A phenylalanine on one helix of the target, a DUF3368 domain-containing protein from Spirochaetota, lies amid the leucines and methionines of the site considered here. Lysines and other polar residues border this hydrophobic patch, and the binder is a 78-residue minibinder.

Target sequence: MKKAVINASPIISLCKIGVENILFELFEKVFITDEVIGEIDSKPGRMSNFIKDSIAIGKLKKYSVAKKSMIDDLYGKMHKGELSVVIAGLELQADYVIIDEIAARNFAESLSLNPIGTIGLLRIAKKKGLIQSVKPFLMELREKGMWLSKQIIEKIIK

Starting binder sequence: DRRRRRDDLDDDDEDELFRELARIFRDYRNGVSSYETFSKSLETLYRLAEKHPRLLSIYDAYMELAAMAASRRSSSSQ

This is the structural model for those sequences.
């Protein structure tokens, strides 16, 4: 019953810190669009293999956006991957769209979708007992190049 | 910066239109604005966009997505 559509950046972040499998504990169905797959496949490696393997065993569900013309109409305002996630969220009646980028989150919210980012996923995982603490993962993400405001870090740690 | 000098005003206008549409819809859905304010804001943006094909394309696409969102709410009660 909880359906999510995920963008590339949250998958990258979760893979970098080794907790990508929390996605399958938090949501009953996790969808990934053709556009997001295409963005990740342009850089082959461990994460691309995770996605291919997860699709092959049915843990990630590949989704082709029906209203592809809308992507072309809005392209340039944000990446095609982000657009595809929002449109897929509407088409699938997803409970969540998993997006880190602020403009894409604002876009999703304006359309009554429920955007959640990587940090939000870690908070929910902690609340559900899947991880013990958010802080070590946030420090690791920052170490590995994710920009986190000092304000966000302080709020989460408290 | 030279990108402020433009034969093609629409790049900055496109970004502004997109952000304003997002704000208008969020404010209305969150109860921050009345329907009258929401409706007038959309009409104002339409009048600005209607004479510029690229802006109108963005406006129309956004309106179609907003219609999908409204239809989704009706279905999600199930």

That phenylalanine, target Phe107, initially meets binder Phe18 from helix 2 and Tyr62 and Leu65 from helix 4. All structures and outcomes here are computed predictions, and real binding may differ. Each mutant carries substitutions in the binder and is compared with the template, the best design up to that point.

## Positions 18 and 64

Changing phenylalanine 18 to glycine and glutamate 64 to phenylalanine makes predicted binding far weaker. In the template, Phe18 rests against target Leu74, Lys77, Met78 and Phe107, while Glu64 forms a salt bridge with target Lys67. The mutant has neither that ring nor that charge and cannot be placed reliably on the target. Either loss could be responsible.

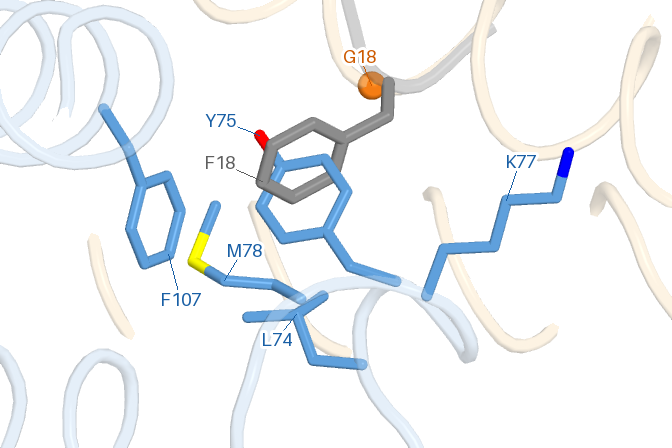
Phenylalanine 18 to glycine, with the old side chain in gray, the new residue in orange and target Leu74, Lys77, Met78 and Phe107 in blue. Only one of the repeated predictions is pictured each time, with dashes for its possible hydrogen bonds; only those that persist from model to model count as bonds in the text.

## Position 11

With aspartate 11 changed to proline, the modelled interaction is about as strong as before. Both residues only graze target Lys77, so little seems to be at stake here. The template is kept.

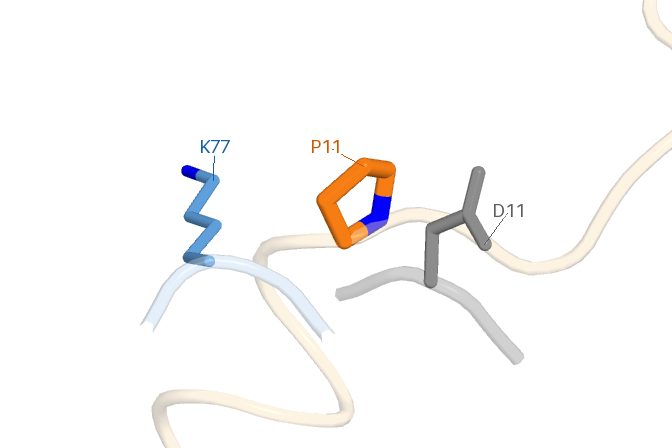
Aspartate 11 to proline, beside target Lys77.

## Positions 11 and 65

The next mutant combines aspartate 11 to isoleucine with leucine 65 to lysine, and the modelled interaction gets far weaker. No dependable arrangement of the complex emerges. Leu65 sits among target Met70, Leu90, Phe107 and Leu111, where burying a charge should be costly. The lysine is therefore the likelier cause, although it is not tested alone.

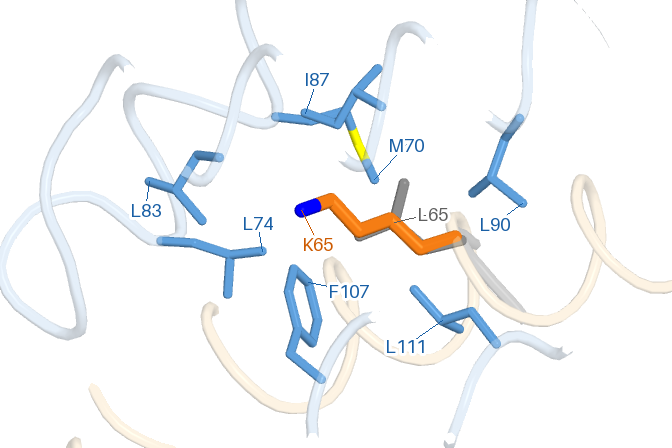
Leucine 65 to lysine, superimposed on the template's pose, among target Met70, Leu90, Phe107 and Leu111.

## Position 76

Predicted binding is essentially unchanged by serine 76 to threonine. Either small side chain merely brushes target Gln93, and the substitution is not retained.

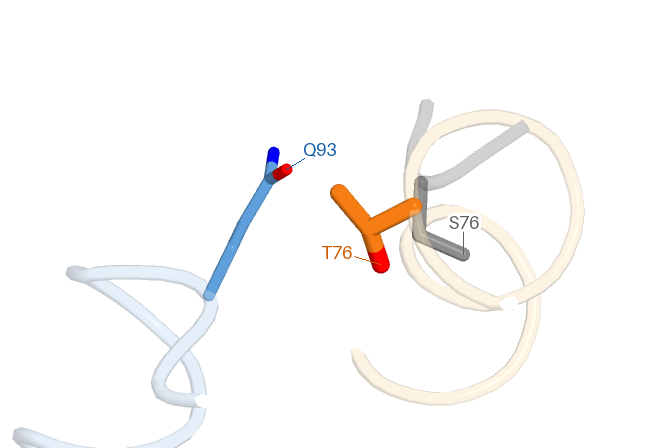
Serine 76 to threonine, near target Gln93.

## Positions 53 and 58

Proline 53 to arginine and isoleucine 58 to methionine together give stronger predicted binding, and both enter the template. Position 53 makes no consistent contact before or after, and Met58, like the isoleucine, only skims target Asp73 and Leu74. Elsewhere, binder Asp12 gains a salt bridge with target Lys77, binder Arg54 a hydrogen bond to the backbone of target Asp72, and binder Tyr62 a contact with target Leu74. Helix 4 may settle differently, but the direct contacts do not explain the gain.

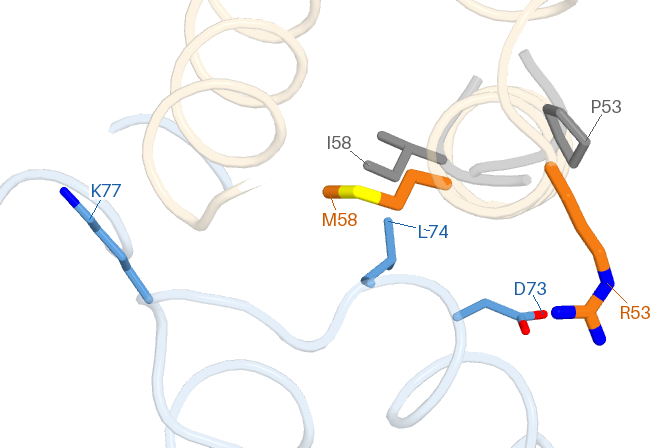
Isoleucine 58 to methionine and proline 53 to arginine, with target Asp73, Leu74 and Lys77.

## Positions 18 and 73

When phenylalanine 18 to tryptophan is paired with arginine 73 to leucine, the modelled interaction gets weaker. Trp18 keeps the contacts with target Met78, Leu83 and Phe107 and adds Leu74. Leu73 still touches target Ser112 but cannot make the arginine's hydrogen bond to its backbone. The cost may come from that lost bond or from fitting a larger ring.

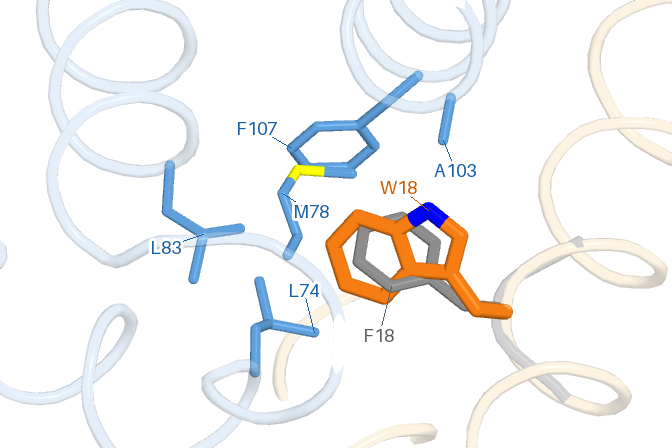
Phenylalanine 18 to tryptophan, among target Leu74, Met78, Leu83 and Phe107.

## Positions 28 and 62

Tyrosine 28 to proline, with tyrosine 62 to phenylalanine, leaves predicted binding far weaker. The mutant has no well-defined placement. Phe62 lacks the hydroxyl that bonds to target Ser110. Tyr28 has no regular contact with the target, but a proline there could distort helix 2 and displace its interface residues.

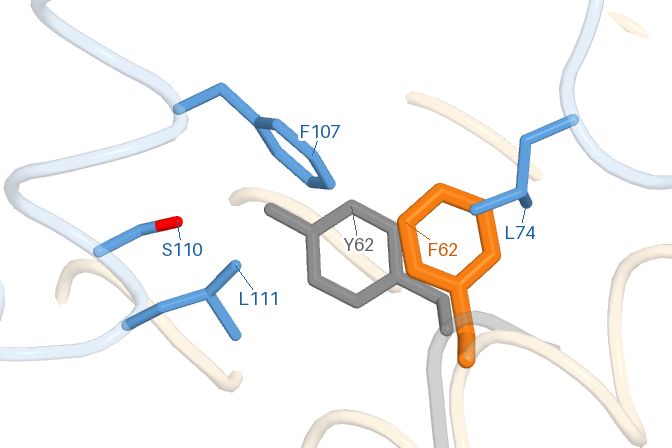
Tyrosine 62 to phenylalanine, with target Leu74, Phe107, Ser110 and Leu111.

## Positions 62 and 73

For tyrosine 62 to tryptophan plus arginine 73 to methionine, the modelled interaction gets much weaker. Trp62 still lies against target Leu74 and Phe107, and Met73 against target Ser112, but the hydrogen bonds to target Ser110 and Ser112 disappear. Binder Arg26 also loses its packing against target Glu109 and Ser110. The bulky indole may disturb its neighbours, though its effect cannot be separated from the loss of Arg73.

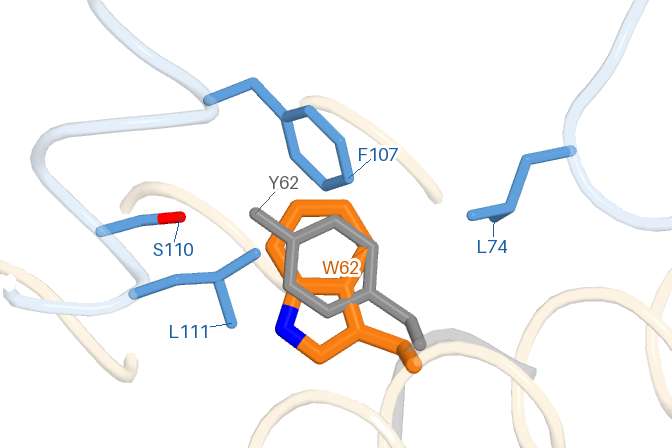
Tyrosine 62 to tryptophan, with target Leu74, Phe107, Ser110 and Leu111.

## Position 22

A single substitution, alanine 22 to valine, makes the modelled interaction stronger. The alanine hardly reaches target Asn106 and Ser110, whereas valine sits against Asn106 and Phe107. Its two extra methyl groups appear to fill a small gap beside the target's aromatic ring. Val22 is carried forward.

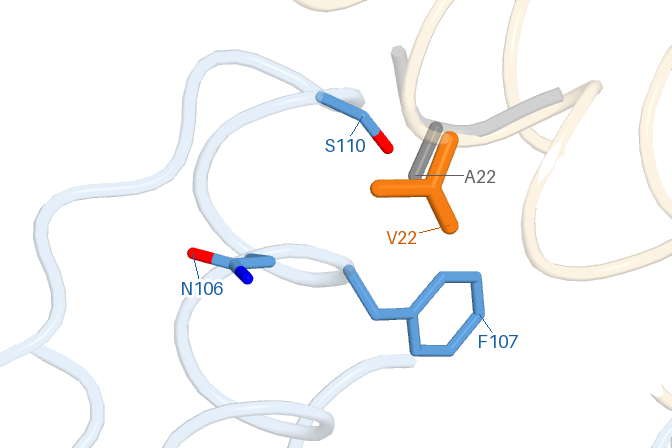
Alanine 22 to valine, facing target Asn106, Phe107 and Ser110.

## Positions 25 and 64

After phenylalanine 25 to tyrosine and glutamate 64 to aspartate, predicted binding is far weaker. Asp64 still meets target Met70 but loses the salt bridge with Lys67, plausibly because it is one carbon shorter. Tyr25 keeps only a glancing contact with target Ser110, and binder Val22 loses its packing against target Asn106 and Phe107. Two conservative substitutions can thus unsettle the predicted fit, although their separate shares are unknown.

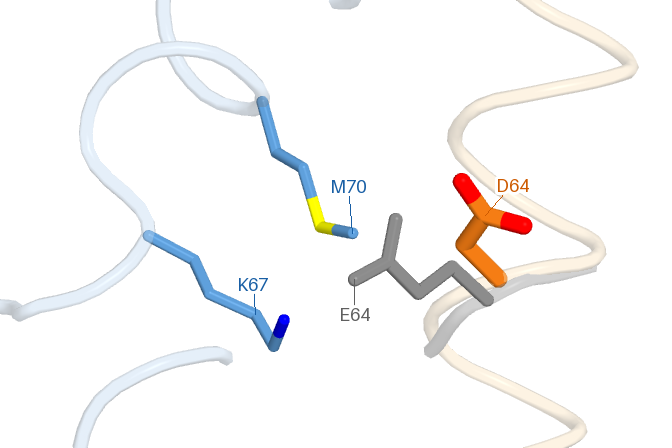
Glutamate 64 to aspartate, beside target Lys67 and Met70.

## Position 22 revisited

Valine 22 to leucine makes the modelled interaction far weaker. Leucine keeps the contacts with target Asn106 and Phe107 and adds Ser110. However, binder Arg26, one helical turn away, loses its packing against target Asn106 and Glu109 and its salt bridge with the latter. The space seems to suit valine, with leucine large enough to displace a neighbour.

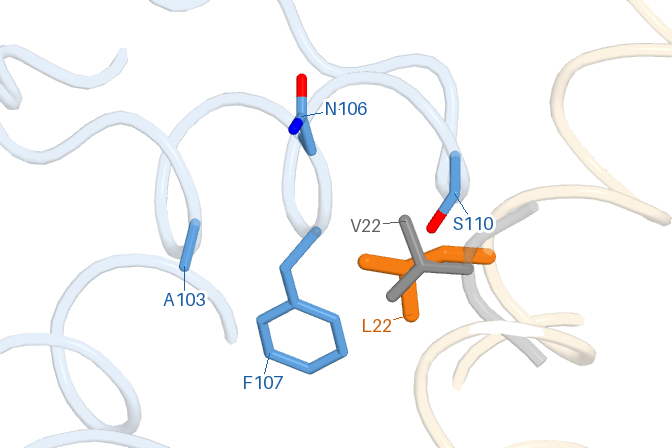
Valine 22 to leucine, facing target Ala103, Asn106, Phe107 and Ser110.

## Positions 72 and 76

With arginine 72 to glutamine and serine 76 to arginine, predicted binding is stronger, and this mutant becomes the template. Arg72 bonds to the target backbone at Ala94 and Ser112; the shorter glutamine bonds to it at Leu90 instead and stays against Gln93. Position 76 has no persistent contact in either design. The new hydrogen bond may be better placed, but neither substitution can be credited alone.

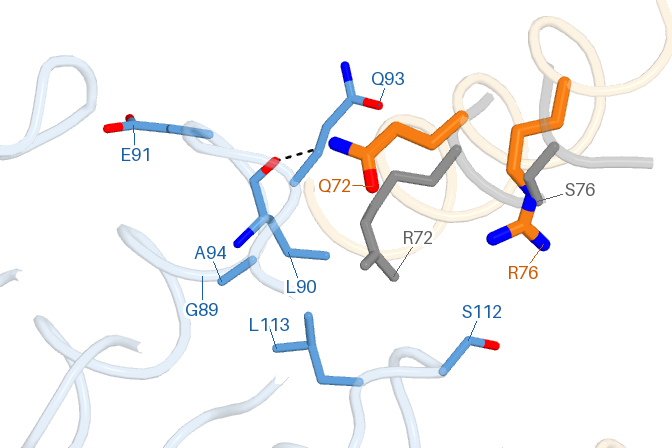
Arginine 72 to glutamine and serine 76 to arginine, with target Leu90, Gln93, Ala94 and Ser112.

## Position 14

On changing glutamate 14 to phenylalanine, the modelled interaction gets stronger. The glutamate, which pairs with target Lys77 in the starting design, by now only grazes target Tyr75. The new ring lies across target Leu74, Tyr75 and Gly76, probably extending the buried hydrophobic surface. Phe14 joins the template.

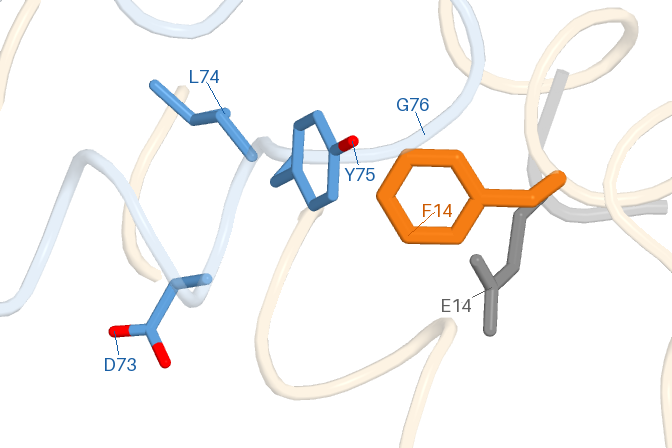
Glutamate 14 to phenylalanine, with target Asp73, Leu74, Tyr75 and Gly76.

## Positions 29 and 62

Arginine 29 to alanine and tyrosine 62 to phenylalanine leave predicted binding about the same, and the template stands. Ala29 gives up a hydrogen bond to the backbone of target Glu109 and contact with Ser112. Phe62 loses the bond to target Ser110 but keeps Phe107 and adds Leu74. Both hydrogen bonds appear dispensable, which points to Pro28 as the main problem in the earlier Phe62 mutant.

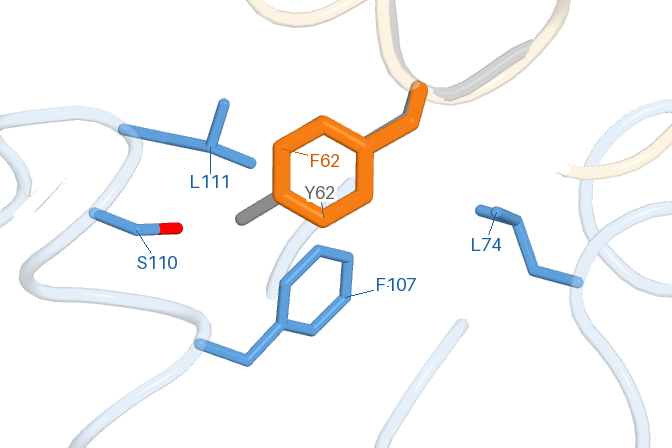
Tyrosine 62 to phenylalanine, beside target Leu74, Phe107, Ser110 and Leu111.

## Position 57

Serine 57 to arginine has no appreciable effect on the strength of the modelled interaction. The arginine forms a salt bridge with target Asp73, which the serine scarcely reaches. An ion pair at the rim may gain little because water competes for both charges. Ser57 remains.

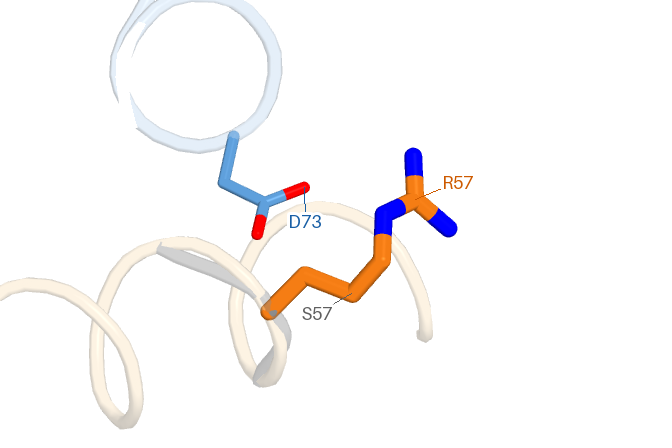
Serine 57 to arginine, near target Asp73.

## Positions 58 and 62

Combining methionine 58 to isoleucine with tyrosine 62 to serine gives far weaker predicted binding. In the template, Met58 contacts target Leu74 and Tyr62 contacts target Phe107 and Ser110; the mutant cannot be positioned with confidence. Since the starting design forms an interface with Ile58, removal of the ring at position 62 is the more probable cause.

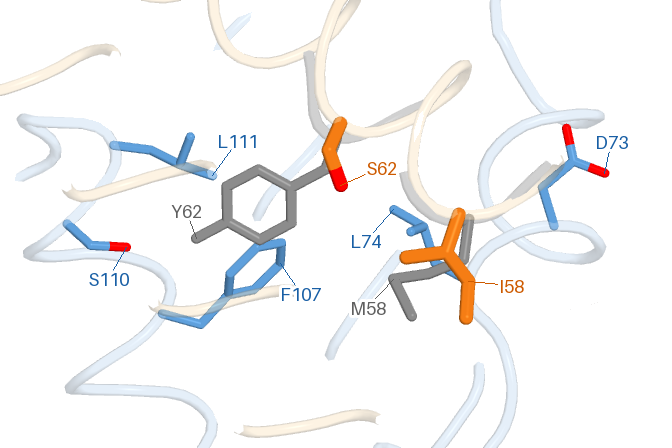
Tyrosine 62 to serine and methionine 58 to isoleucine, with target Asp73, Leu74, Phe107 and Ser110.

## What the predictions favor

The best design overall is the template that acquires Phe14, and its predicted binding is far stronger than that of the starting design. It also carries Val22, Arg53, Met58, Gln72 and Arg76.

Final binder sequence: DRRRRRDDLDDDDFDELFRELVRIFRDYRNGVSSYETFSKSLETLYRLAEKHRRLLSMYDAYMELAAMAASQRSSRSQ

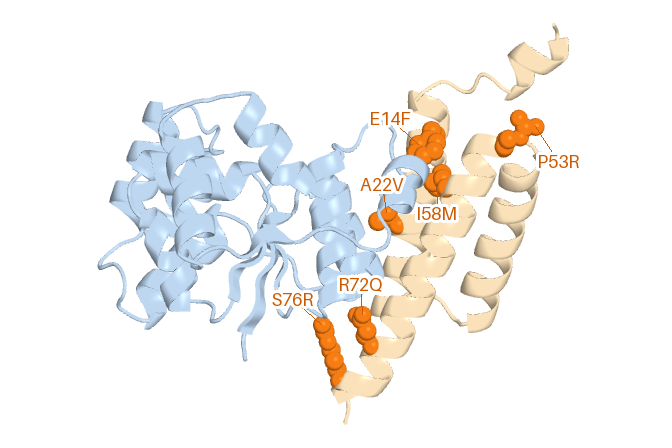
The final complex, with the target in pale blue, the binder in pale orange and side chains that differ from the start as orange spheres.

The predictions favor a closely fitted hydrophobic surface over target Phe107 and the nearby leucines and methionines. On the binder, this means phenylalanine at 14 and 18, valine at 22, tyrosine or phenylalanine at 62 and leucine at 65, supported by Phe25 and Met58. Around this core, the favored design pairs binder Glu64 with target Lys67 and binder Arg26 with target Glu109, while binder Gln72, Arg73 and Arg76 form hydrogen bonds at target Leu90, Ser112 and Gln93, respectively.

The clearest thing to avoid is overfilling binder position 22, as leucine appears to do. On the less direct evidence of paired substitutions, the predictions also disfavor removing or enlarging the rings at 18 and 62, burying a charge at 65, placing proline at 28, and replacing Phe25, Glu64 or Arg73.